A phenylalanine, set on a strand just after a leucine and a valine, marks the site that a 78-residue helical minibinder covers on its target, a Rieske domain-containing protein from Burkholderiales. All structures and binding effects described here are computed, not measured.

Target sequence: MSRQIPVGTVGELAPGQRKLVFIEGRSLVLFNIGGAIRAIDNSCPHNGASLASGKLDGNMLSCPAHGLRFDLTTGCTPGANPLCLTSFPLREADGKLLIELDRPAK

Starting binder: MRLVRRLKRFYGMPERDLREQVREMIDYYEEEYGEESEEETNERVLEIMKEMFFGADYRLSQETKDEMREVIREVRAQ

Predicted complex (target, then binder):
């Protein structure tokens, strides 16, 4: 069953800012990309590096370990055989940012 | 504490937010692994702090591990 979990408040992240959150066994990072908040698994799917410390250039997030670049609008590396981030649906309710988690965490 | 300053500089994470995250980690692992000792749970929390803030393959100094354990101890004492 999916659940709605608070992870922050509306407006707390300015564009270009990020927030690390631990929820139910998961390390997540939120990014503000041009006014839109994106929630992704903090663990790089390539090697487990912390994506939160990666360089963000526009919509492109660079993994700090090997420089692999993810387009945060698609959630994936560009190209024919993309590697994709785990993303979490995010919504706003009553001034809160909520993510939707499917059961169970790994 | 160098850990707190580093996390504030790298992530904009104030000490209160760090303490809240550590509380959530403790509560999670105690619920999931309720028969483990406090010491075993603390080591799981230390490992997730490493993974979350530095990455799974990062090599922590002993000084950083000691600071992480101190944060865990302080949060448990609240």
């Amino acid at each position: 069953m999916s659940r709605q979990i608070p992870v922050g408040t509306v407006g707390e992240l300015a564009p270009g800012q990020r927030k690390l959150v631990f929820i139910e066994g998961r390390s997540l990072v939120l990014f503000n990309i041009g006014g839109a908040i994106r929630a992704i698994d903090n663990s790089c799917p390539h090697n487990g590096a912390s994506l939160a410390s990666g360089k963000l250039d526009g919509n492109m997030l660079s993994c700090p370990a090997h420089g692999l670049r993810f387009d945060l609008t698609t959630g994936c590396t560009p190209g024919a055989n993309p590697l994709c981030l785990t993303s979490f649906p995010l919504r706003e309710a009553d001034g809160k940012l909520l993510i939707e988690l499917d059961r169970p965490a790994k | 504490m160098r850990l707190v300053r580093r996390l504030k500089r790298f992530y904009g994470m104030p000490e209160r937010d760090l303490r809240e995250q550590v509380r959530e980690m403790i509560d999670y692992y105690e619920e999931e692994y309720g028969e483990e000792s406090e010491e075993e749970t603390n080591e799981r929390v230390l490992e997730i702090m490493k993974e979350m803030f530095f990455g799974a393959d990062y090599r922590l100094s002993q000084e950083t591990k000691d600071e992480m354990r101190e944060v865990i101890r302080e949060v448990r004492a609240q």

The first mutant carries E24->R in binder helix 2, where the glutamate only grazes target F22. The edit yields a binder predicted to grip more firmly than the start. The arginine lies against target F22 and hydrogen-bonds to the backbone of target P6, probably helped by its length and its donor groups. This mutant becomes the incumbent, the design on which further edits are made.

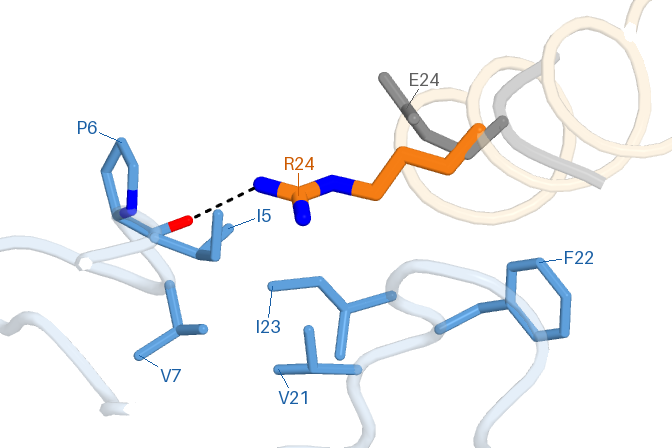
E24->R near target P6 and F22, with the old side chain gray, the new one orange and target residues blue. Here and below, any dashes link polar atoms that lie close in one sampled model; some don't hold up in repeat predictions, and the text doesn't count them.

I48->M replaces a helix 3 residue that rests on target F22. The mutant is predicted to bind more strongly than the incumbent, and the edit is kept. Methionine holds the same contact, while binder Y29 now reaches target F22 and binder A56 recovers its starting backbone hydrogen bond with target G48. An unbranched chain may let the helices settle around the ring.

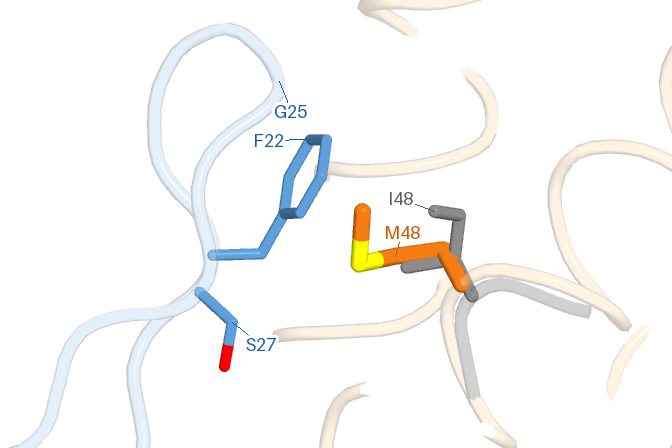
I48->M beside target F22, G25 and S27.

E51->K reverses a charge in helix 3 that only brushes target N42 and S50. Modelled binding is about equivalent, so the incumbent stays. The lysine is just as peripheral, which may be why its charge matters little.

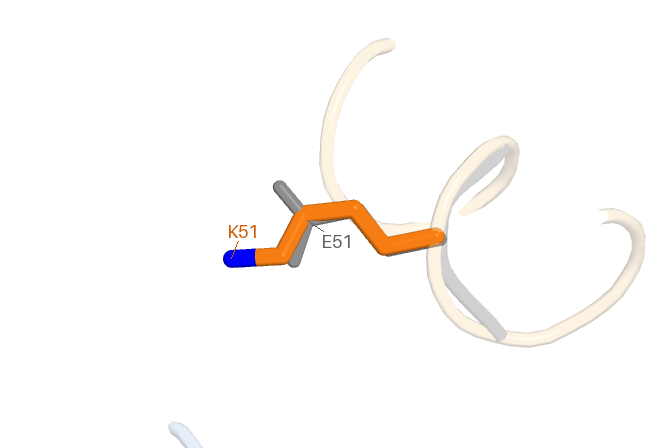
E51->K, with no target residue near enough to draw.

Q21->E and F54->L come together. In helix 2, Q21 leans on target V21 and hydrogen-bonds to the backbone of target F22; in helix 3, F54 skims target S50. Predicted binding is greatly reduced, and no reliable pose emerges. Glutamate lacks the amide donor that may secure the backbone bond, though either edit could be responsible.

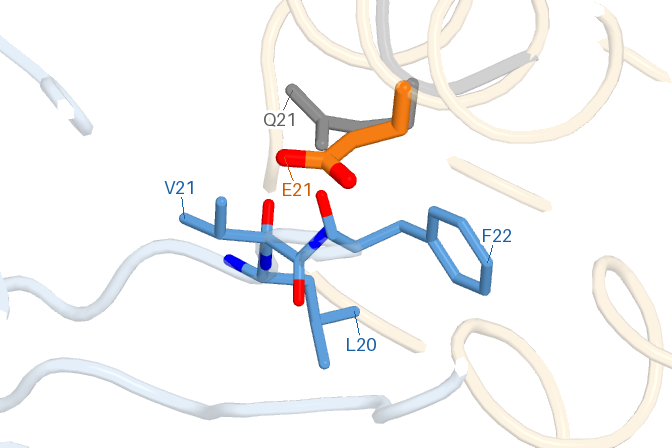
Q21->E, laid onto the earlier design's pose, near target L20, V21 and F22.

F53->R exchanges a helix 3 ring that sits against target L20. The mutant is computed to bind less well than the incumbent. R53 forms hydrogen bonds with target S50 and S53, but the leucine contact goes, and binder Y11 loses its hold on target L20, A52 and S53. The polar gains apparently fail to repay the lost packing.

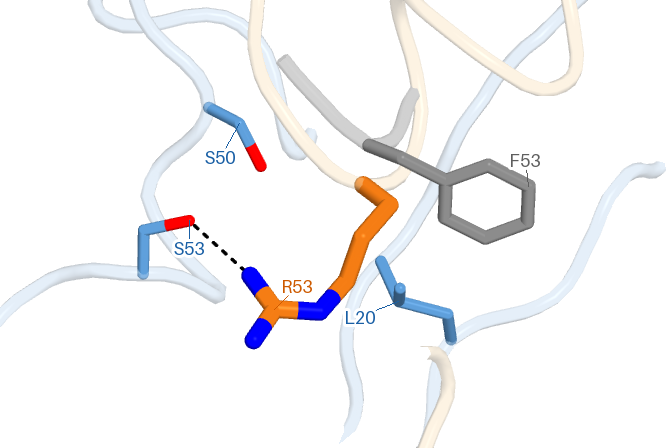
F53->R among target L20, S50 and S53.

R24->Y replaces the arginine that, in the incumbent, lies on target F22 and bonds to the backbone of both target P6 and F22. When it is modelled, the complex is strongly destabilized. Tyrosine makes neither bond and scarcely meets the phenylalanine, suggesting that a rigid ring cannot match arginine's flexible reach.

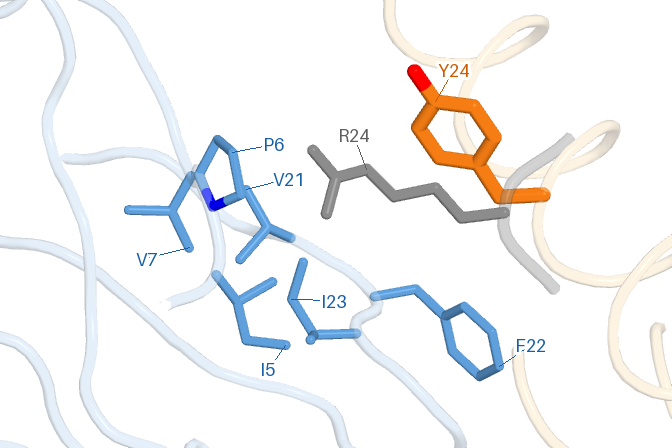
R24->Y near target P6, V21 and F22.

Y11->F alters the helix 1 contact with target L20, A52 and S53, while M25->L alters a helix 2 contact with target F22. The pair yields a binder expected to grip less firmly than the incumbent. L25 still meets target F22, but binder Y29 no longer does; F11 leaves target L20, and binder M52 leaves target V21 and S27. Leucine's branch may disturb its neighbours, although it is not tested alone.

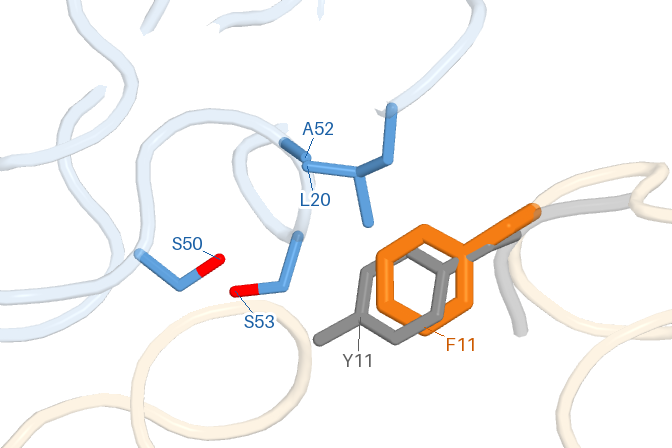
Y11->F beside target L20, A52 and S53.

Y11->F is next paired with M52->N. Y11 touches target L20, A52 and S53, and M52, in helix 3, spans target L20, V21, F22 and S27. This mutant is predicted to bind far more weakly. F11 retains the tyrosine's contacts, and position 52 keeps its backbone bonds to target N42 and S50, but the asparagine side chain engages only target S27, by packing and a hydrogen bond. Lost nonpolar coverage of the strand is the likely cost.

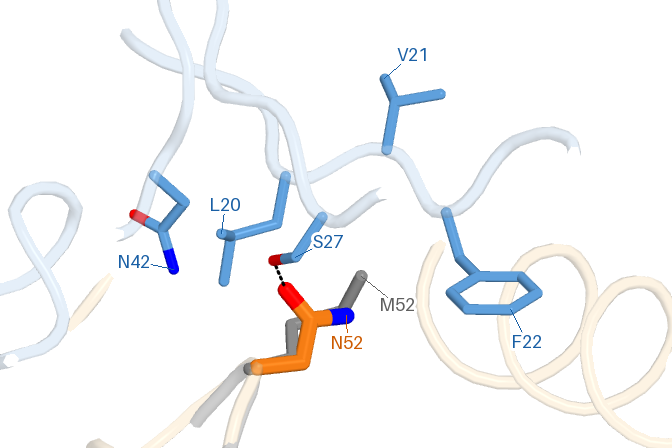
M52->N facing target L20, V21, F22 and S27.

Y28->H changes a helix 2 ring lying over target F22, E24 and G25. It produces roughly equivalent predicted binding, and the incumbent stands. Histidine covers the same residues, so a smaller ring seems sufficient.

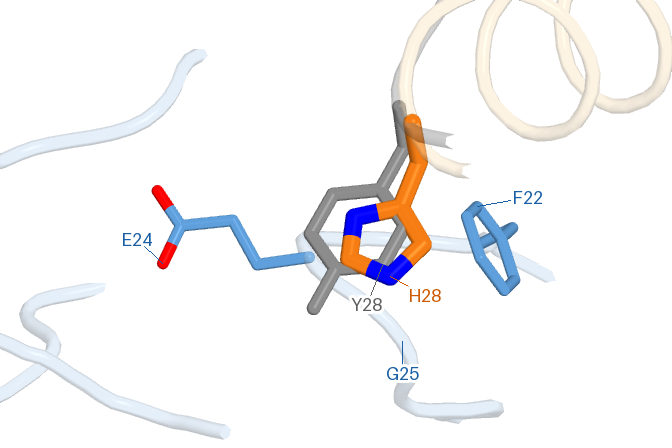
Y28->H over target F22, E24 and G25.

M25->T and M52->V shorten two methionines that meet target F22, the latter also touching target L20, V21 and S27. Computed binding falls sharply, and the binder cannot be placed with confidence. Short, beta-branched side chains probably lack the reach and suit helices less well, but the two effects cannot be separated.

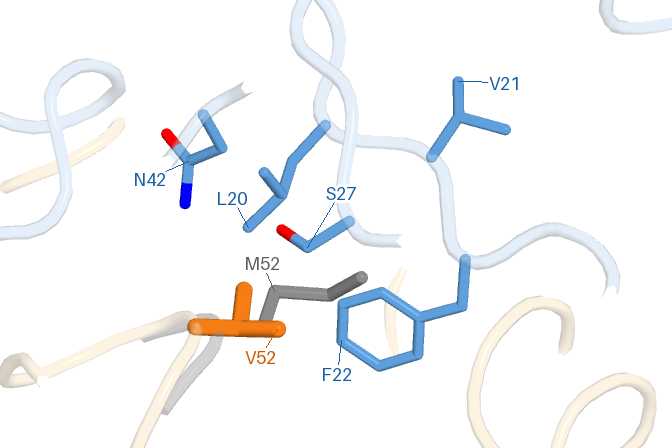
M52->V near target L20, V21, F22 and S27.

Y28->E puts a carboxylate in place of the ring covering target F22, E24 and G25. The prediction is far worse than for the incumbent. Glutamate touches target F22 and I23 and bonds to the backbone of target E24 and G25, yet binder Y11, Y29 and A56 lose contacts with target L20, F22 and G48, respectively. The new bonds may pull the binder out of position, and the target's nearby glutamate may repel the charge.

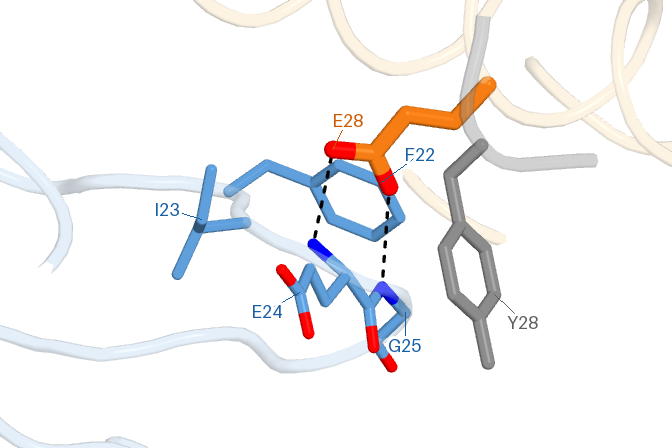
Y28->E beside target F22, I23, E24 and G25.

Q21->H replaces the amide that touches target V21 and bonds to the backbone of target F22. The modelled complex is destabilized. Histidine only skims the strand, binder M13 leaves target L20, and binder R24 loses its packing and bond with target F22. Glutamine's geometry seems to hold its neighbours in register too.

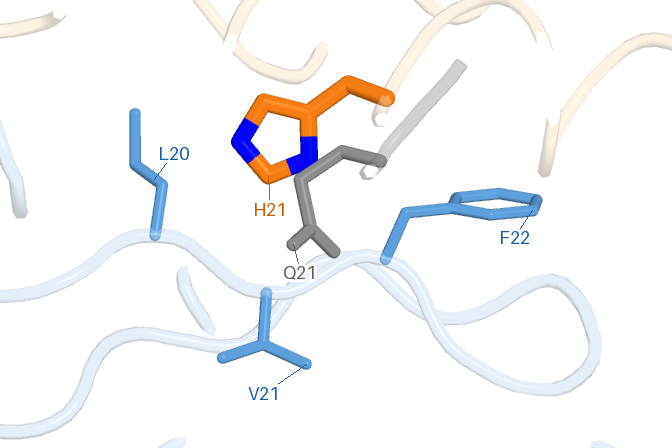
Q21->H alongside target L20, V21 and F22.

R24->I and M25->R change adjacent residues resting on target F22, the first also bonded to the backbone of target P6 and F22. They yield a binder predicted to grip far less firmly, with no dependable pose. Isoleucine cannot make those side-chain bonds, and a charge at position 25 may be poorly tolerated; either could explain the loss.

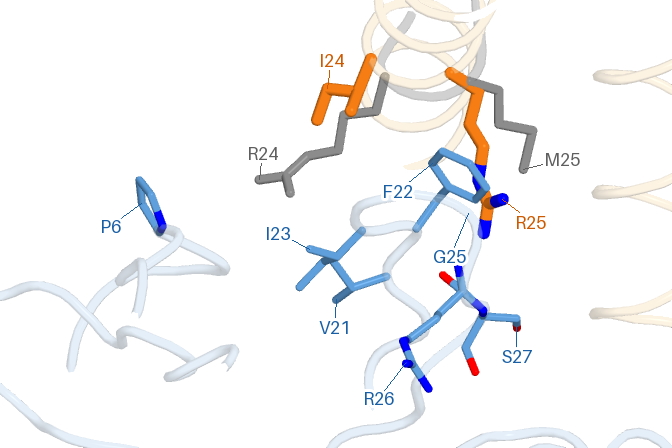
R24->I and M25->R, laid onto the earlier design's pose, near target P6, F22 and S27.

Y11->D removes the ring on target L20, A52 and S53, while Q21->Y replaces the amide at target V21 and F22. The mutant is expected to bind much less strongly than the incumbent. D11 finds no lasting contact. Y21 meets target L20 and V21 and bonds to the leucine's backbone, but binder M13 loses that leucine and binder R24 its bond to target F22. An uncovered patch and a crowded strand may both contribute.

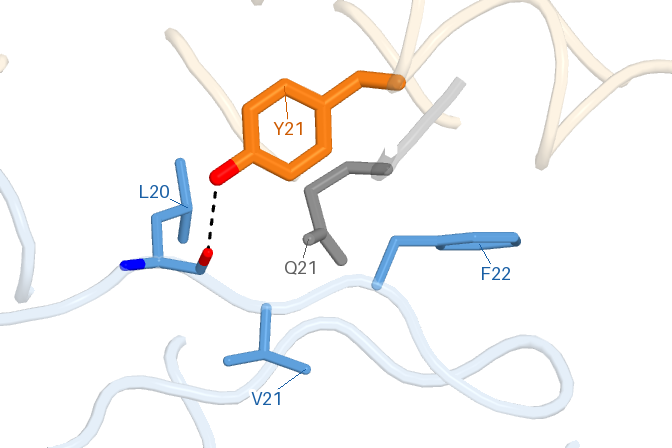
Q21->Y against target L20, V21 and F22.

Y11->F now accompanies E51->R, editing the ring on target L20, A52 and S53 and the charge at the fringe of target N42 and S50. The pair produces tighter predicted binding, and both edits enter the incumbent. The contacts are unchanged and do not explain the gain. Phenylalanine is evidently tolerated here, which hints that its earlier partners caused those losses.

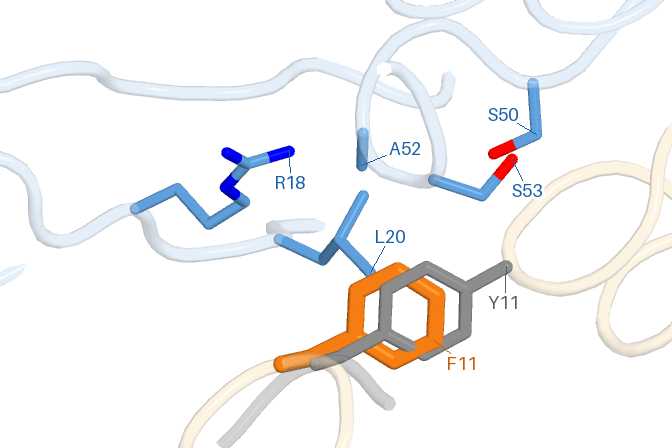
Y11->F near target R18, L20, A52 and S53.

Y29->F strips the hydroxyl from a helix 2 residue touching target F22, and R51->P replaces the arginine that brushes target N42 and S50. Predicted binding is greatly reduced. F29 has no stable contact, P51 remains marginal, and binder R24 and A56 lose their bonds to target F22 and G48, respectively. Proline plausibly distorts helix 3 beside M52, though the hydroxyl may also matter.

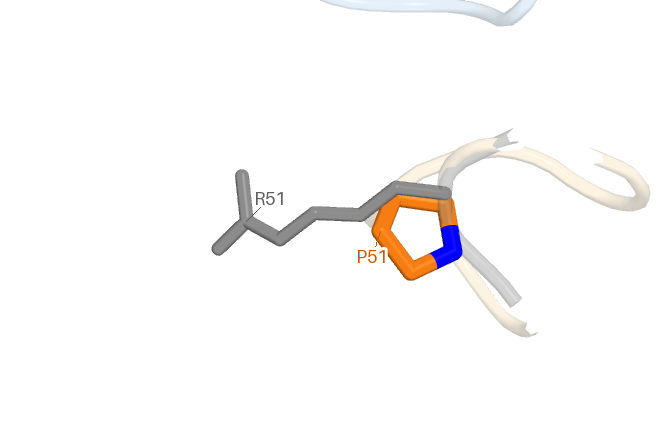
R51->P, with no target residue within drawing distance.

F10->R changes a helix 1 residue without a steady target partner, and D57->N a loop residue that grazes target N47. The mutant is computed to bind better than the incumbent, and both edits are kept. R10 hydrogen-bonds to target S53, while N57 still only grazes target N47. The new bond or the more positive charge may help, but neither edit is isolated.

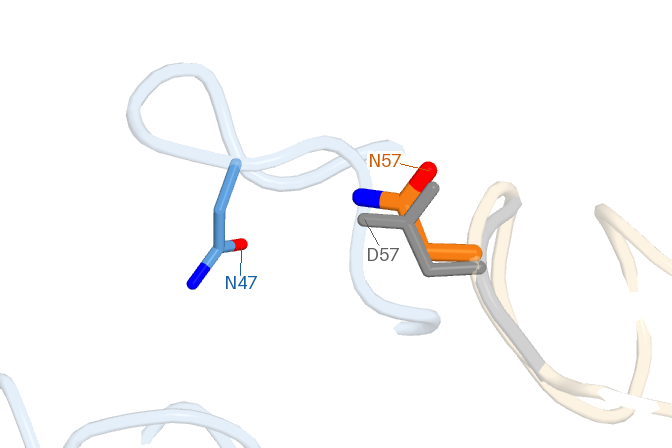
D57->N next to target N47.

This design is the best overall. It carries F10->R, Y11->F, E24->R, I48->M, E51->R and D57->N, has a confidently modelled interface, and is predicted to bind far better than the start.

Final binder: MRLVRRLKRRFGMPERDLREQVRRMIDYYEEEYGEESEEETNERVLEMMKRMFFGANYRLSQETKDEMREVIREVRAQ

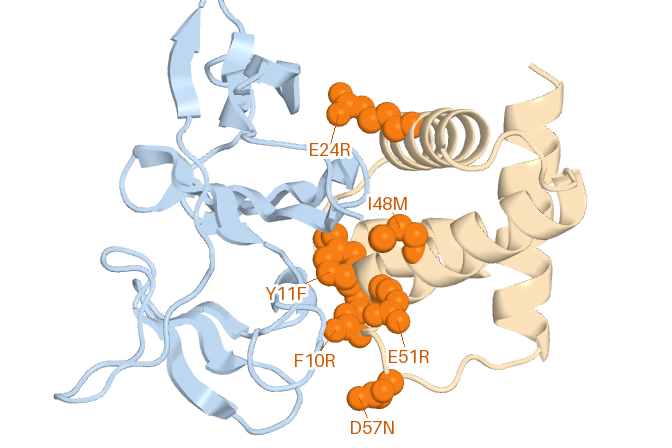
The whole final complex, with the target pale blue, the binder pale orange and side chains that differ from the start as orange spheres.

The predictions favor a binder that surrounds target F22 with flexible methionines at positions 25, 48 and 52, a tyrosine at 29, and a ring at 28, either tyrosine or histidine. They favor glutamine at 21 and arginine at 24 for hydrogen bonds to the target backbone, and aromatic residues at 11 and 53 to cover target L20. At the rim, arginines at 10 and 51 and asparagine at 57 belong to favorable pairs of edits, though lysine alone at 51 changes little. They disfavor arginine at 53, glutamate at 28 and rings at 21 or 24, and, on the evidence of paired edits, shorter replacements for M25 or M52 and proline at 51. On this surface, a new hydrogen bond is not expected to pay when it comes at the cost of packing around target L20 and F22.